Researcher: A lone histidine sits among the strands of this site, on an Ig-like domain-containing protein from Micromonosporaceae.

The target sequence is: MRKATIPVILMLLTALSAGCEPRGNDDGQQSKPVHCTVIVDGPKADEKRANFAGRVRYRCATPGAEKLTIKIRLEKQDGEKWRSVATATHTLKGKQTYAAELKYNAKTVSLSCRSGTYRTVVDWSRTSRKDTEGDNLISGSVKDPCRPPLFG

The starting minibinder, our first parent sequence, is: EEELYISLRVDRDGDLEVALVTEDGRVLYSARPGERGRVRYRIPLLSDDDYEDVEVILDDPEPGDTLYVLVEVDPEAFREFLRRLRREQ

Modelled complex:
Amino acid sequence: MRKATIPVILMLLTALSAGCEPRGNDDGQQSKPVHCTVIVDGPKADEKRANFAGRVRYRCATPGAEKLTIKIRLEKQDGEKWRSVATATHTLKGKQTYAAELKYNAKTVSLSCRSGTYRTVVDWSRTSRKDTEGDNLISGSVKDPCRPPLFG
Amino acid sequence: EEELYISLRVDRDGDLEVALVTEDGRVLYSARPGERGRVRYRIPLLSDDDYEDVEVILDDPEPGDTLYVLVEVDPEAFREFLRRLRREQ
């Protein structure tokens, strides 16, 4: 297979002709986008069972993302479809996006108790060093989150 | 830092009331937003330039619904933010 030779040569020529562009390898730690971990938690009633909430936990590596957008929704099942009932969108930056090792920041969306089957959906994206990373996370569904469990 | 809630409540007529509420339920600020079911705040964390943008939408409002969104604020920056909100009412 000879096609790899031509792409390598073109990449080298591009690097030589650009001359003044920053090199990523020496700036590898500085030029690498920060990694963010985002975790969705399914709907859960509060201790008094007056509200139930979806939760997102998040943490980016230091020095933090230049921008982290987190959209968290509670969705209610409607037959075979899911309908959004509540949404919060947070736009965070820098130090707002990182946490101490082994800890997470959290955001919640709480709604007054009502019946139905609900799930938490998170859409997130982070911008770091001109790179965009993101995902869509969907929790397990929970029927009647405010109803007390039979055992425990 | 302090924890607060952005609260959206729907009255009988379907009208929305927004409030900033402490964890123990004390109302620090309330207003009627211009758009039904949607509010946007710029929550100050440390200074005027260090903030979090928060948009809250109650997508399927029904009378009696209450939506809460938790935010964490710096108490000193937040007091100035409240003064600005109150002056603009």

Modeller: Every structure and outcome here is computed, so treat each as a plausible estimate that has not been measured.

Researcher: The first trial swaps binder residues: D53E, E55P and L58V. D53 and E55 pair backbones with target T91 and T89, while L58 grazes target V85 and L111. Would this be a gain or a loss for binding?

Modeller: A large predicted loss, with no reliable placement of the binder. Proline lacks a backbone NH and probably breaks the strand pairing, though its effect isn't isolated.

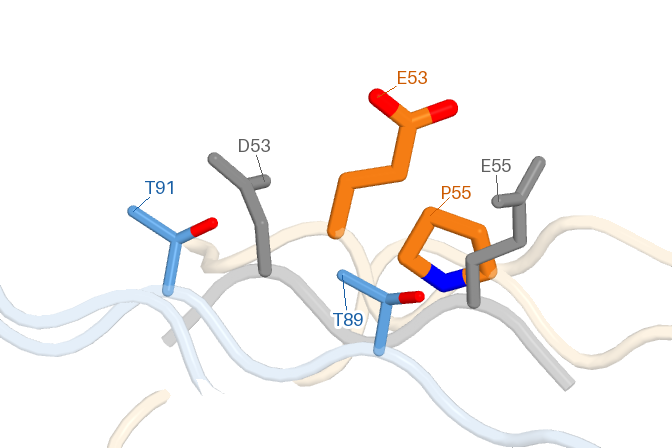
Binder E55P and D53E (old side chains gray, new orange) beside target T89 and T91 (blue). In every panel, a dashed line is a polar contact in that particular model; only those that persist from model to model count as bonds in the text.

Researcher: Do D59F, D65Q and V69H impair binding? D59 hydrogen-bonds to target S84, V85 and T87, D65 salt-bridges target R114, and V69 rests on target A88.

Modeller: Yes, predicted binding is badly impaired, and the complex becomes uncertain. Lost polar bonds or added bulk could be responsible.

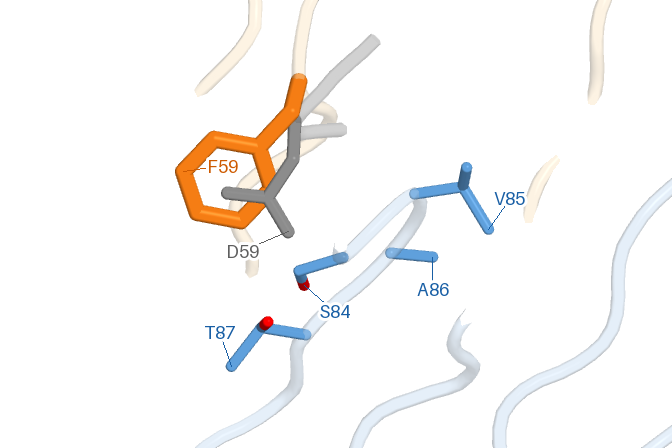
Binder D59F with target S84 through T87.

Researcher: Would I57T, L67A and Y68Q tighten or loosen the grip? I57 pairs with target T87, L67 contacts target A86, and Y68 meets target N51 and S110.

Modeller: Neither, as modelled. Both backbone pairings, to target T87 and S110, survive, and binder Q68 adds a bond to S110, perhaps offsetting reduced packing. The parent sequence stays.

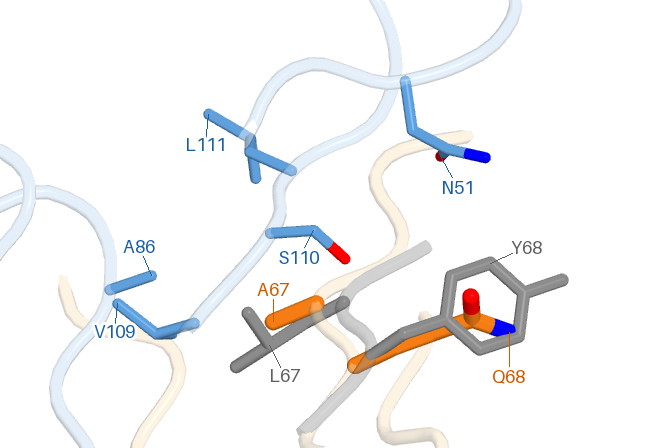
Binder Y68Q and L67A near target N51, A86 and S110.

Researcher: Is the E52L, I57Y, D65S variant tighter or looser than the parent sequence? E52 contacts target H90 and L92 and salt-bridges K107; I57 and D65 hold target T87 and R114.

Modeller: Far looser in prediction, with no dependable pose. Removing two acids that face basic target residues is a plausible cause.

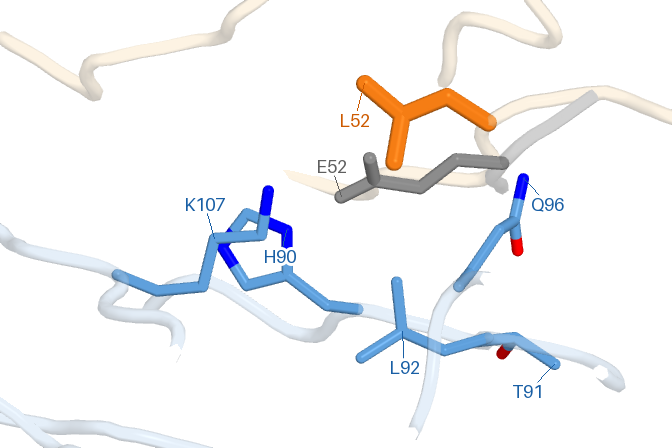
Binder E52L near target H90, L92 and K107.

Researcher: Do E55D, I57F and E62D gain affinity? E55 and I57 pair with target T89 and T87, and E62 brushes target R114.

Modeller: No, computed affinity falls sharply. Binder D62 has no lasting contact, but both pairings persist and F57 adds packing against target T87. The contacts don't explain so large a drop.

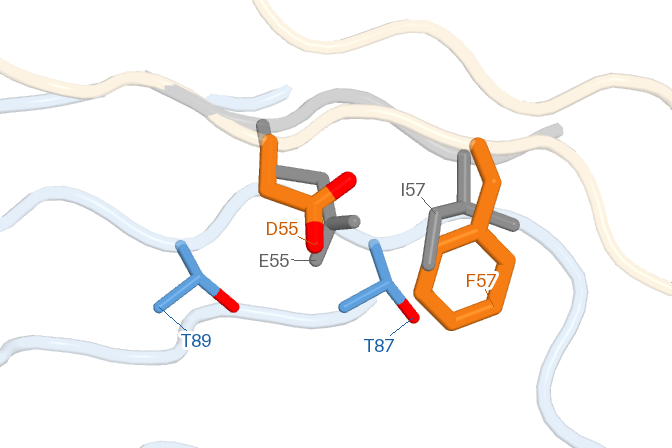
Binder E55D and I57F with target T87 and T89.

Researcher: Binder V56 only skims target T87 and A88. Would V56D be a gain or a loss?

Modeller: A large predicted loss, leaving no trustworthy complex. Aspartate suits strands poorly, and its charge may be costly in a sheltered position.

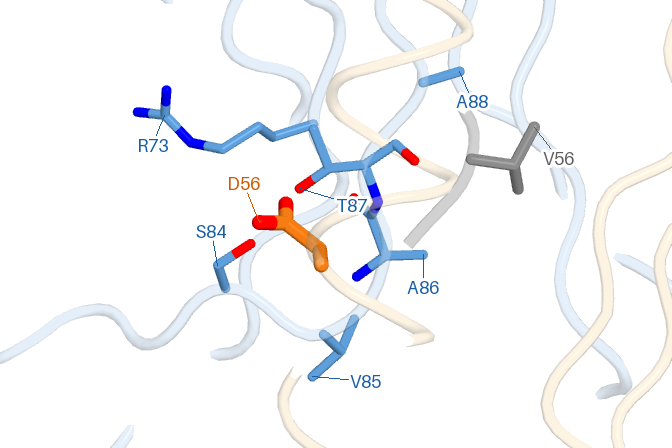
Binder V56D, laid onto the parent's pose, near target T87 and A88.

Researcher: Does D53N impair binding, given that D53 pairs backbones with target T91?

Modeller: Yes, modelled binding weakens. The pairing remains, but binder D50 loses its salt bridge to target K95. Negative charge may help along this stretch.

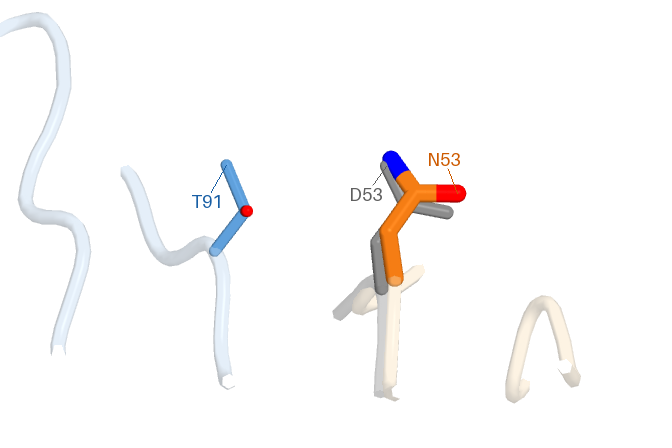
Binder D53N with target T91.

Researcher: Would E55M, at the pairing with target T89, tighten or loosen the grip?

Modeller: Loosen it, by prediction. The backbones still pair, but binder D50 and Y51 lose their bonds to target K95 and Q96. Removing the acid may shift that end of the strand.

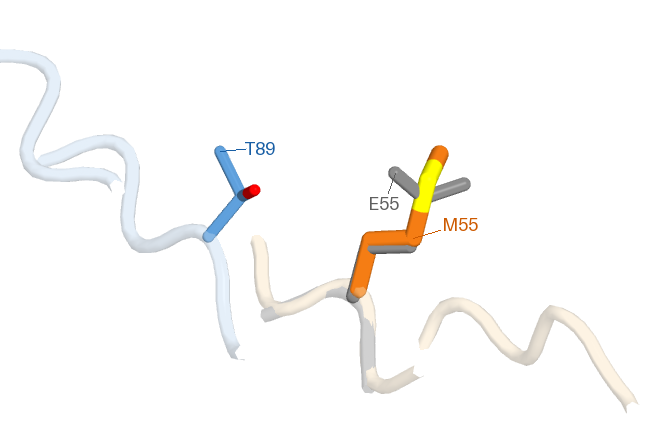
Binder E55M with target T89.

Researcher: Is the Y51N, E62K, L67E variant tighter or looser? Y51's backbone bonds to target Q96, E62 grazes target R114, and L67 lies against target A86.

Modeller: Predicted to be much looser, without a credible pose. Lysine near arginine and glutamate in a nonpolar contact are both suspects.

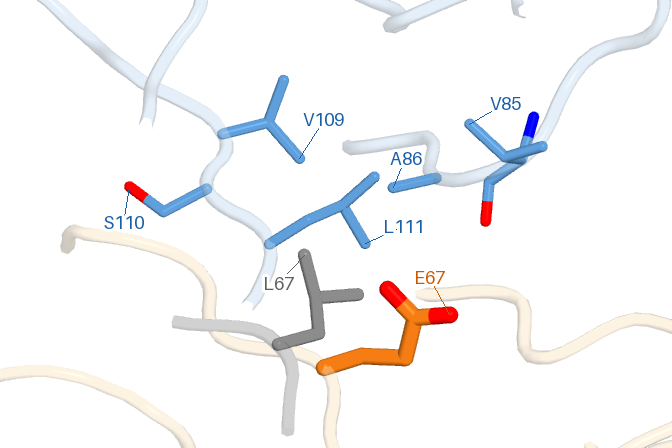
Binder L67E near target A86, V109 and L111.

Researcher: Is V56L a gain-of-affinity swap, at that light contact with target T87 and A88?

Modeller: No, expected affinity is about unchanged. Leucine reaches target A88, but binder V69 loses that contact and D50 loses target K95. Compared with aspartate, a nonpolar residue seems well tolerated.

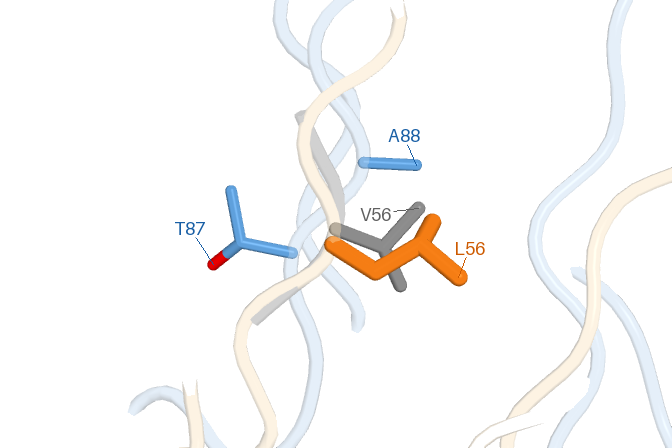
Binder V56L with target T87 and A88.

Researcher: Would D53Q, D65Y and V69T be a gain or a loss? The old residues meet target T91, R114 and A88, respectively.

Modeller: A predicted loss. Binder T69 adds hydrogen bonds to target H90 and T108, but Q53 stops pairing, and the salt bridges to target R114 and K95 vanish. Those losses probably outweigh the additions.

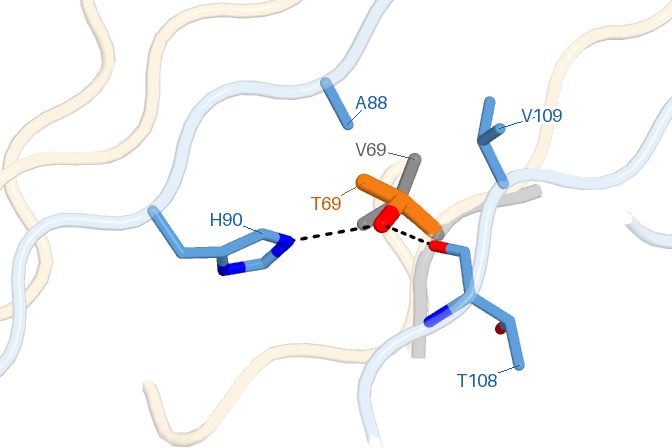
Binder V69T near target A88, H90 and T108.

Researcher: Do L45H, Y51Q and T66L impair binding? L45 and Y51 contact target Q96, and T66 pairs with target S112.

Modeller: Yes, computed binding suffers. The backbone bonds hold, but binder H45 makes no steady contact and D50 loses target K95. Losing the leucine's packing may contribute.

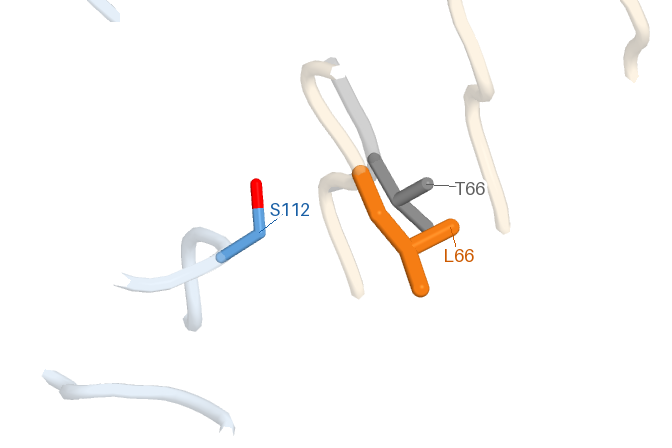
Binder T66L with target S112.

Researcher: Binder L46 scarcely reaches target K95. Would L46D tighten or loosen the grip?

Modeller: Tighten it, in prediction. Aspartate salt-bridges that lysine, so charge pairing is the likely reason. Binder Y51 also gains packing against target K93, and D60 a backbone bond to target V85. This becomes the parent sequence.

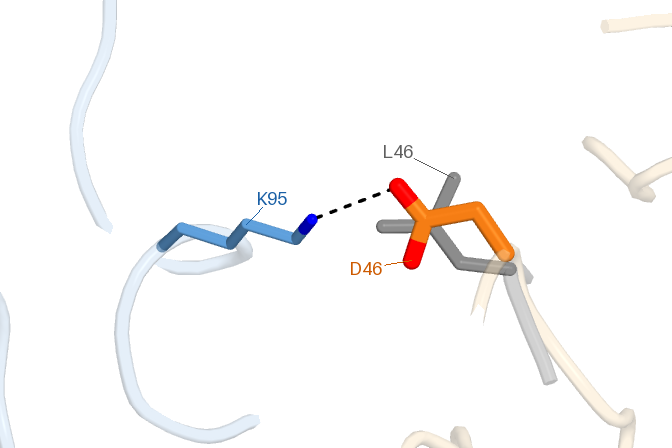
Binder L46D with target K95.

Researcher: Against that parent sequence, is D59P, T66V, L70S tighter or looser? D59 bonds along target S84 to T87, T66 pairs with target S112, and L70 brushes target H90 and T108.

Modeller: Tighter, as modelled. Binder S70 bonds to target T108 through backbone and side chain, and V66 adds a backbone bond to target N51. Binder P59 gives up the hydrogen bonds but still touches target V85. Longer strand pairing or a stiffer loop may help; no swap is isolated. All three join the parent sequence.

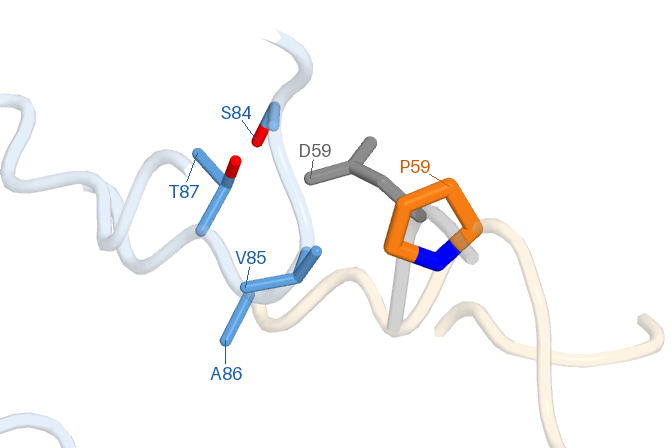
Binder D59P with target S84 through T87.

Researcher: Does Y68Q alone gain affinity? Y68 now leans on target R49 and N51 and pairs with S110.

Modeller: No, predicted affinity is about level. Glutamine loses the ring's packing but keeps the pairing and adds a bond to target S110, suggesting that the backbone matters most here.

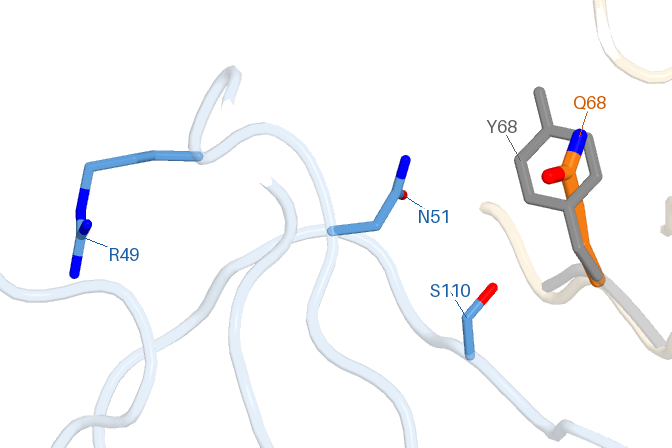
Binder Y68Q with target R49, N51 and S110.

Researcher: Would Y5F, D49N and Y68M be a gain or a loss? Both tyrosines touch target R49, and binder D49's backbone bonds to target K93.

Modeller: Neither is predicted. Binder F5 just grazes target T108, N49 has no lasting contact, and M68 still pairs with target S110. The lost contacts seem dispensable, and the parent sequence stays.

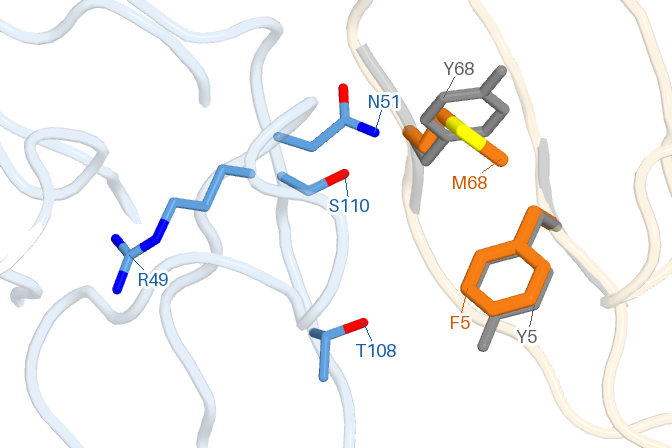
Binder Y68M and Y5F near target R49, N51, T108 and S110.

Researcher: Binder L45 rests against target Q96. Does L45V impair binding?

Modeller: Yes, expected binding weakens. Valine keeps that contact, but binder D49 and D50 lose their bonds to target K93 and K95. The shorter, beta-branched side chain may reposition the loop.

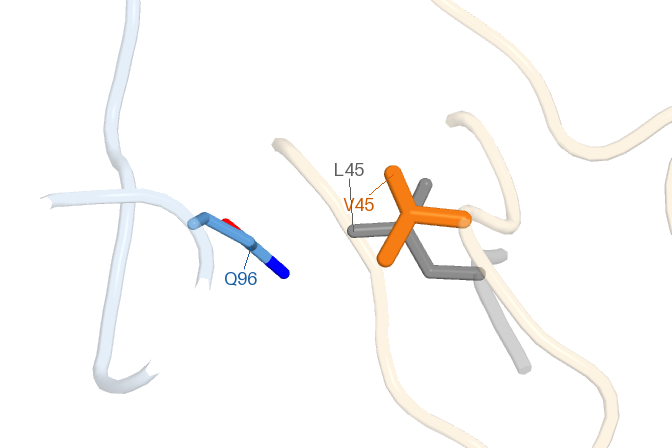
Binder L45V with target Q96.

Researcher: Which design is best overall?

Modeller: The one carrying L46D, D59P, T66V and L70S, predicted to bind far better than the start: EEELYISLRVDRDGDLEVALVTEDGRVLYSARPGERGRVRYRIPLDSDDDYEDVEVILPDPEPGDVLYVSVEVDPEAFREFLRRLRREQ

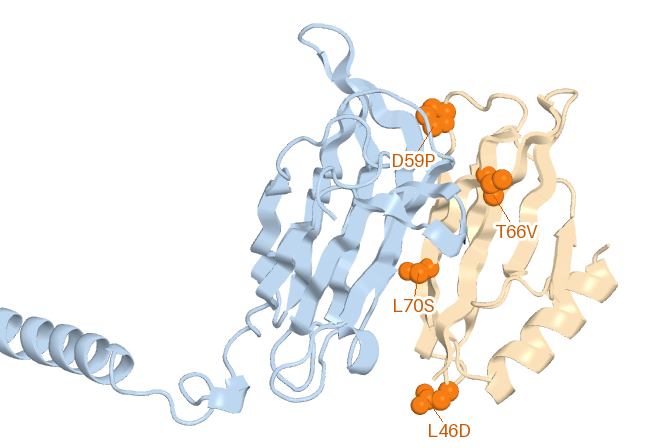
The final complex, with the target pale blue, the binder pale orange and side chains changed from the start as orange spheres.

Researcher: What does this target want from a binder?

Modeller: The predictions favor backbone pairing along two target strands: binder positions 53, 55 and 57 against target T91, T89 and T87, and 66, 68 and 70 against target S112, S110 and T108. Position 68 accepts varied side chains, while serine at 70 offers extra hydrogen bonds.

They also favor acids facing the target's basic residues: binder D46 and D50 at K95, E52 at K107, D60 at R83, and E62 and D65 at R114. Elsewhere on the binder, they favor keeping D53, E55 and L45, and a nonpolar residue at 56.

They disfavor aspartate at 56 and, judging only from combined swaps, lost salt bridges, charge at 67 and proline within a paired strand, although the loop accommodates proline at 59.